Interviewer: The target is a DNA polymerase beta domain protein region from Methanomicrobiaceae: MYQMCRINIEESEGSFESLKLEIKRLAGKIRLRWNVERIILYGSVARGDYNEASDVDLLVVADFKERFHKRPGEIMEMTELPVEAICYTKEEFGEMLKRQNSFVCTILDEGILI

The starting binder is this nanobody: EVQLVESGGRLVRTGGSLRLSCAASGLTLGDYYMSWFRQAPGKEREVVADISLGGSSTWHADFVKGRFTISRDNAKNTVYLQMNSLKPEDTAVYYCARHDPFRLGTPDHWGQGTQVTVSS

How does it sit?

Designer: Numbering runs sequentially along each chain, without an antibody scheme. The binder's CDR1 loop meets target E92 and R99, CDR2 hydrogen-bonds to target E95 and contacts R67, and CDR3 covers a largely hydrophobic patch. These structures and all the binding effects, however plausible, are computed rather than measured.

Interviewer: Suppose the binder carries H99Y. What happens to binding?

Designer: H99, in CDR3, rests against target H69 and hydrogen-bonds to it. Predicted binding improves, and this mutant becomes the reference, the design that further swaps build on. Y99 contacts target F68 and H69 and hydrogen-bonds to R67, while binder G55 gains a backbone bond to target E95. The larger ring probably fills the space better.

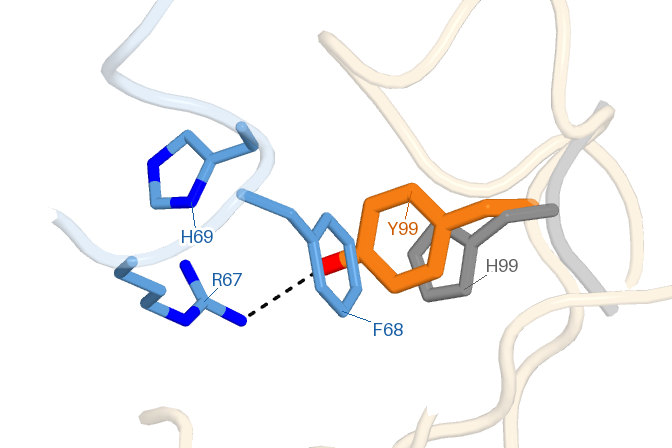
H99Y beside target R67, F68 and H69, with the old side chain gray, the new one orange and target residues blue. Only one of the repeated predictions is pictured each time, with dashes for its possible hydrogen bonds; the text goes by what most predictions agree on, which may be fewer bonds.

Interviewer: Is G54S bad news for binding?

Designer: G54, in CDR2, hydrogen-bonds to target E95 through its backbone. Yes, predicted binding suffers badly. No reliable pose emerges, but the loop may need a backbone shape that glycine adopts most easily.

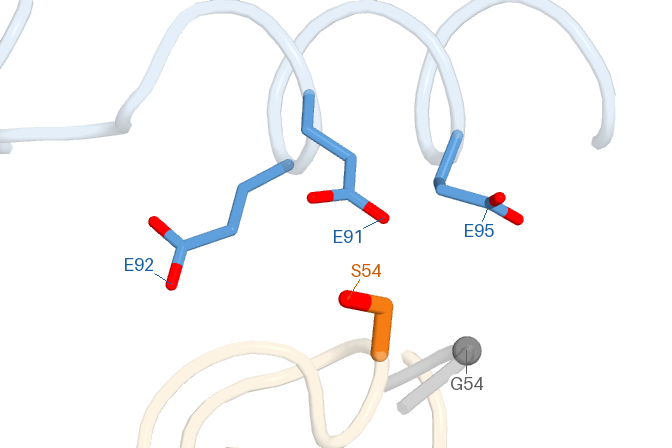
G54S with target E91, E92 and E95.

Interviewer: How does D50E compare with the reference?

Designer: D50, in CDR2, lies against target R67 and F68 and forms a salt bridge with that arginine. The mutant falls short in computed affinity, and its placement is uncertain. The charge is unchanged, so the extra length may be the problem.

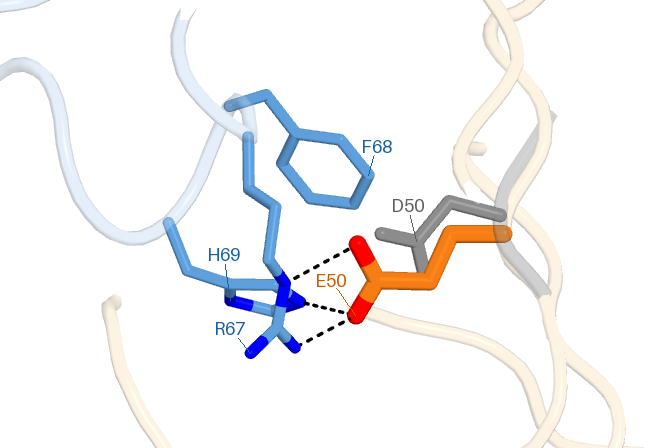
D50E with target R67, F68 and H69.

Interviewer: T28Y: good idea or bad?

Designer: T28, in CDR1, only grazes target R99. Neither, really: predicted binding holds steady, so T28 stays. Tyrosine leans on target R99 and binder L53 settles against target E95, but binder G30 and L53 lose backbone hydrogen bonds to those respective residues. Gains and losses may cancel.

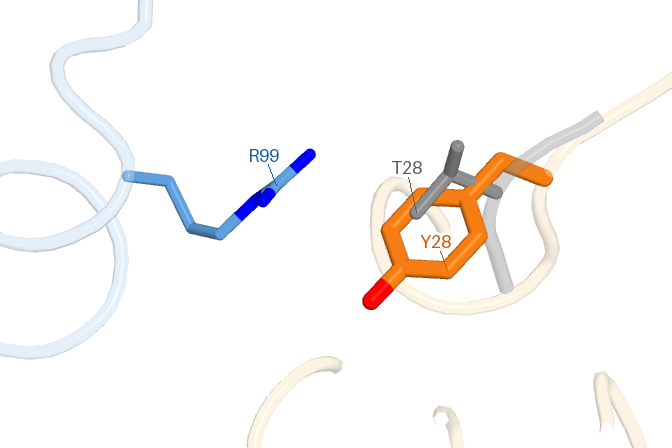
T28Y with target R99.

Interviewer: Is P101L a favourable swap?

Designer: P101, in CDR3, touches target M96, and its backbone hydrogen-bonds to target Y88. No, the prediction is unfavourable. There is no trustworthy pose, though proline's rigidity may hold the loop in a useful shape.

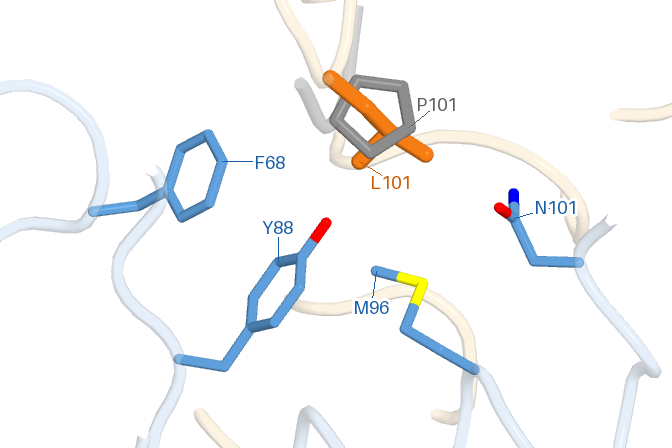
P101L with target F68, Y88, M96 and N101.

Interviewer: What would happen with D50T?

Designer: That replaces the aspartate next to target R67 and F68. Binding is expected to weaken sharply. The geometry is unresolved, but neutral threonine cannot form a salt bridge, which may explain the loss.

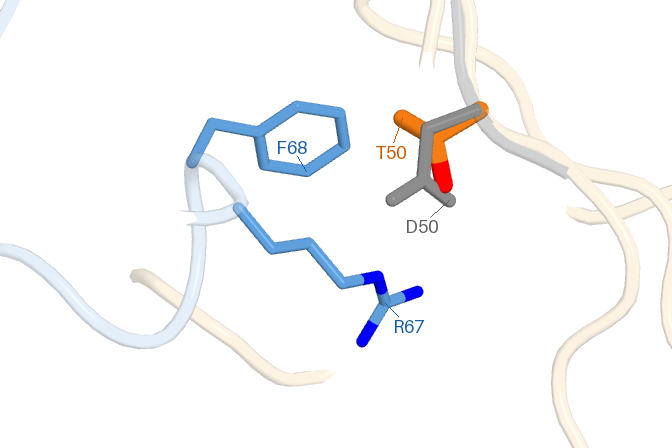
D50T laid onto the earlier design's pose, with target R67 and F68.

Interviewer: Does Y99W+P101W hurt binding?

Designer: Y99 contacts target R67, F68 and H69, while P101 meets target Y88 and M96. Yes, modelled binding suffers greatly, with no convincing arrangement. Two bulky rings may crowd CDR3, but I cannot divide the blame.

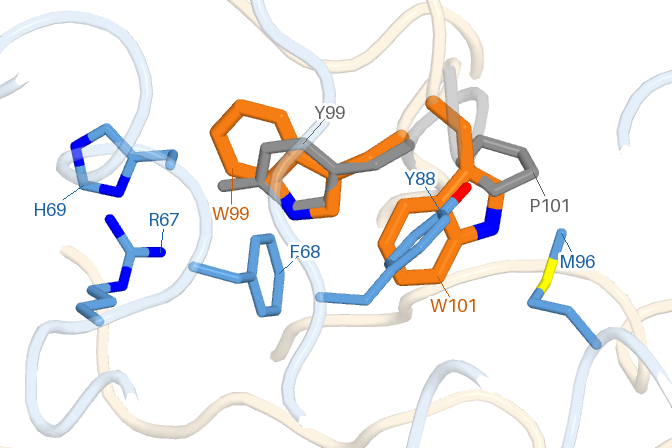
Y99W+P101W laid onto the earlier design's pose, with target R67, F68, H69, Y88 and M96.

Interviewer: How does S57V+F102L measure up?

Designer: S57, in CDR2, touches and hydrogen-bonds to target E92. F102, in CDR3, nestles among target I86, M96, N101, F103 and V104. The mutant far outperforms the reference in predicted affinity, so both swaps carry forward. V57 touches target E92 without the hydrogen bond, L102 keeps only target F103, and binder L53 gains packing against target E95 and R99. These contacts do not readily explain so large a gain, and neither swap can be credited alone.

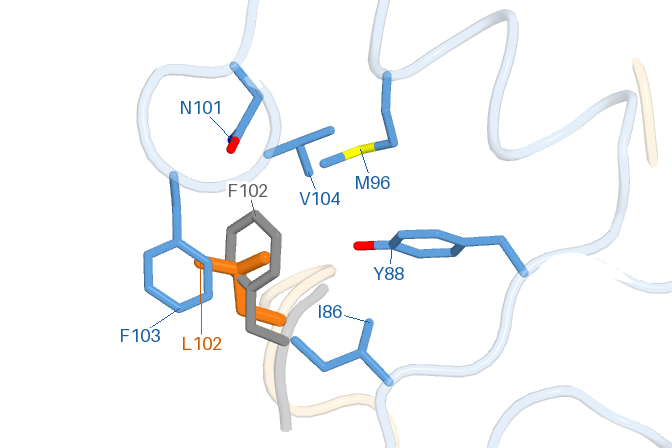
F102L with target I86, Y88, M96, N101, F103 and V104.

Interviewer: Is D50N a good idea or a bad one?

Designer: D50 still pairs with target R67 and touches F68. Bad idea: predicted binding drops steeply, leaving no dependable pose. Asparagine is nearly aspartate's size but neutral, which suggests that the charge matters.

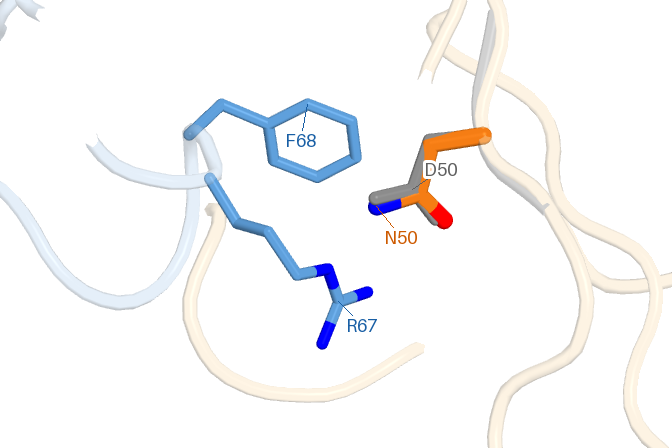
D50N laid onto the earlier design's pose, with target R67 and F68.

Interviewer: Would you call S52H favourable?

Designer: S52, in CDR2, hydrogen-bonds to target E95. No, it is computed to be strongly unfavourable. The mutant cannot be placed with confidence, but histidine may be too large where the loop closes around that glutamate.

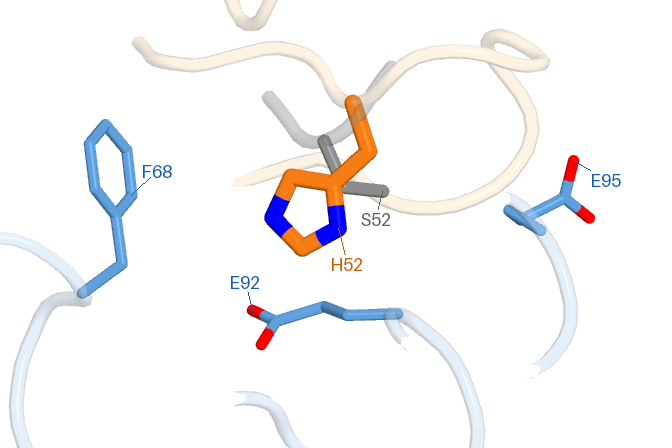
S52H with target F68, E92 and E95.

Interviewer: Suppose D31W goes in. What follows?

Designer: D31, in CDR1, makes a salt bridge with target R99. Predicted binding weakens. Tryptophan lies against the same arginine, but that contact apparently does not repay the lost charge pair.

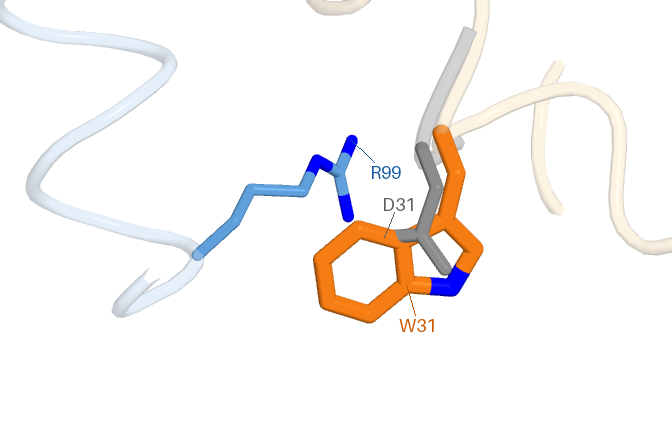
D31W with target R99.

Interviewer: Is W59E+Y99F bad news?

Designer: W59, in CDR2, rests on target R67, and in the current reference Y99 simply leans on target F68. Yes, modelled binding suffers heavily. E59 only brushes target K65 and R67, while F99 contacts target F68 and H69. Binder V47 and V57 gain contacts with target H69 and E91 respectively, and binder H60 gains a backbone bond to target R67. Losing tryptophan's broad face may outweigh all that, though neither swap is isolated.

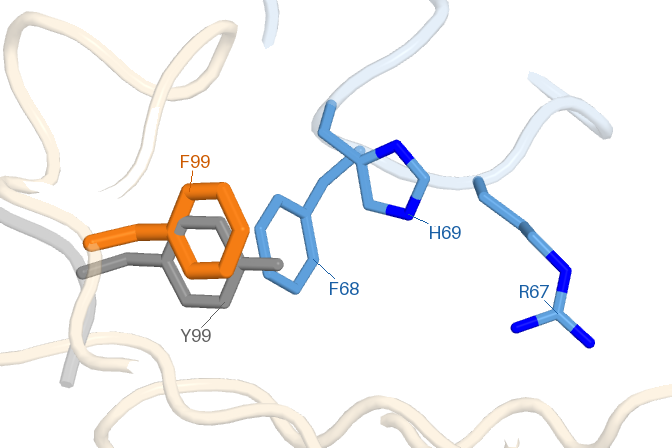
Y99F with target R67, F68 and H69.

Interviewer: Where does Y33H stand against the reference?

Designer: Y33, in CDR1, sits against target F68 and E92 and hydrogen-bonds to the latter. The mutant falls far short in predicted affinity. H33 retains only target F68, and binder P101 loses its contact with target M96. The smaller, more polar ring probably fills this site poorly.

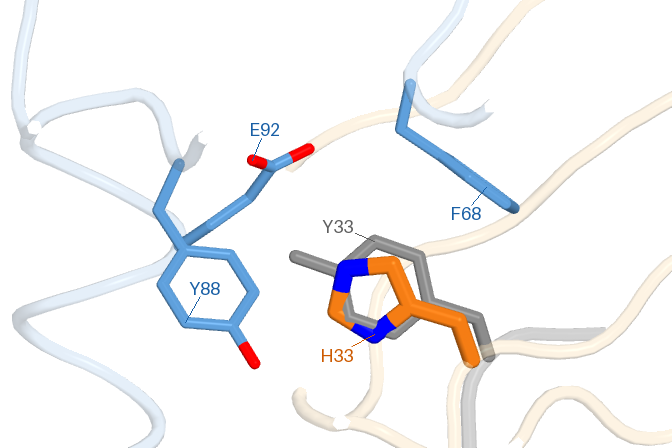
Y33H with target F68, Y88 and E92.

Interviewer: And Y33F, good idea or bad?

Designer: This removes just the hydroxyl from the tyrosine meeting target F68 and E92. Good idea: computed affinity rises, and this becomes the reference. F33 contacts target F68, Y88 and E92, and binder L102 now reaches target I86. Both mutants at this position lose the hydrogen bond, so a well-fitting hydrophobic ring seems to matter more.

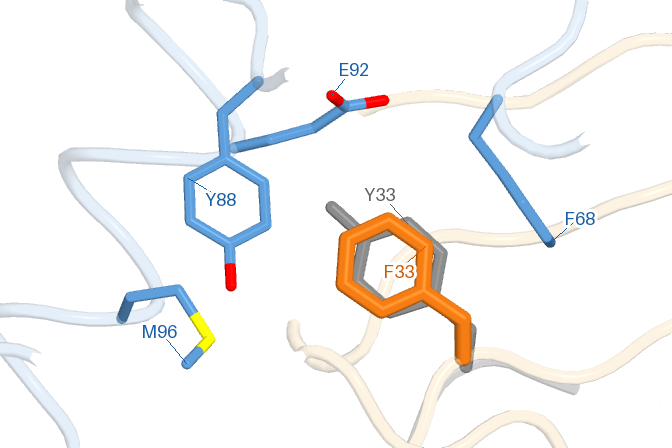
Y33F with target F68, Y88, E92 and M96.

Interviewer: Does T28I+L104Y favour binding?

Designer: T28 skims target R99, and L104, in CDR3, lies against target F68 and Y88. No, the pair is predicted to be unfavourable. I28 remains peripheral, Y104 contacts target H69 and P72 instead, and binder D50 loses its contact with target F68. Leaving that aromatic patch may be costly, but the two swaps' effects cannot be separated.

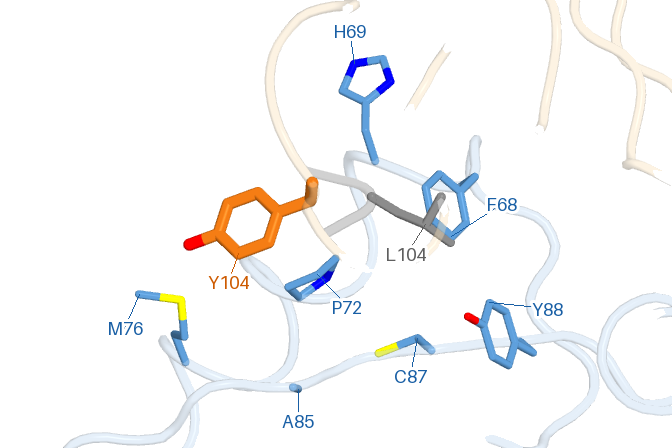
L104Y with target F68, H69, P72, Y88 and nearby residues.

Interviewer: What would M34I+P101W do?

Designer: M34, in CDR1, hardly reaches target F68, while P101 meets target Y88 and M96. Binding is expected to weaken greatly, and no clear pose results. Every mutant replacing this proline fares worse, which casts suspicion on P101W without clearing M34I.

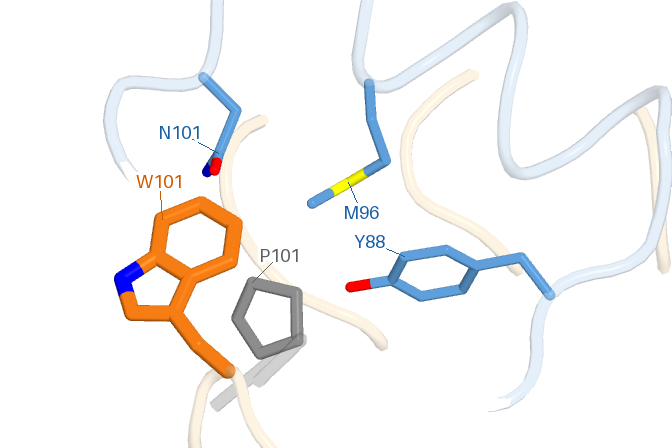
P101W with target Y88, M96 and N101.

Interviewer: Which design ranks highest overall?

Designer: The one carrying Y33F+S57V+H99Y+F102L: EVQLVESGGRLVRTGGSLRLSCAASGLTLGDYFMSWFRQAPGKEREVVADISLGGSVTWHADFVKGRFTISRDNAKNTVYLQMNSLKPEDTAVYYCARYDPLRLGTPDHWGQGTQVTVSS

It is predicted to bind far better than the start, with moderate confidence in the modelled interface.

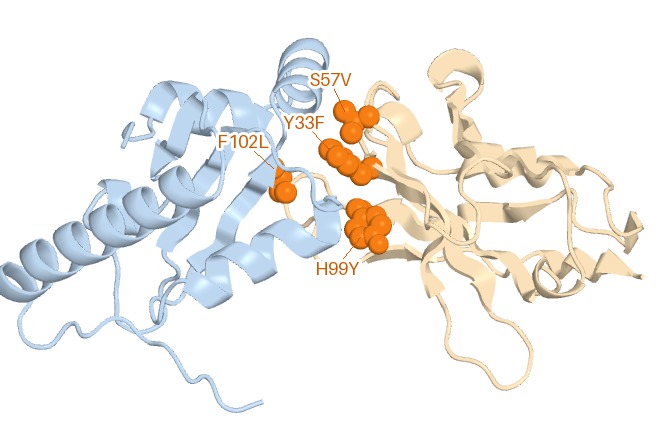
The whole final complex, with the target pale blue, the binder pale orange and side chains that differ from the start as orange spheres.

Interviewer: So what does this target want from a binder?

Designer: The predictions favour hydrophobic cover over target F68, H69 and Y88, supplied by binder F33, Y99 and L104, with P101 probably shaping CDR3. Binder V57 and L102 are favoured as a pair. Around target E95, they favour a compact hydrogen-bonding loop from binder S52 to S56, with small residues at 52 and 54.

Near the target's arginines, they favour aspartate at binder 31 and 50, and probably tryptophan at 59. D50 beats every replacement tried, although the final model shows it only against target F68, so its salt bridge is a tentative explanation. That model also pairs binder R103 with target E84.

The predictions argue against enlarging binder 52 or 54, lengthening or neutralising D50, trading D31's charge for bulk, putting histidine at 33, or replacing P101.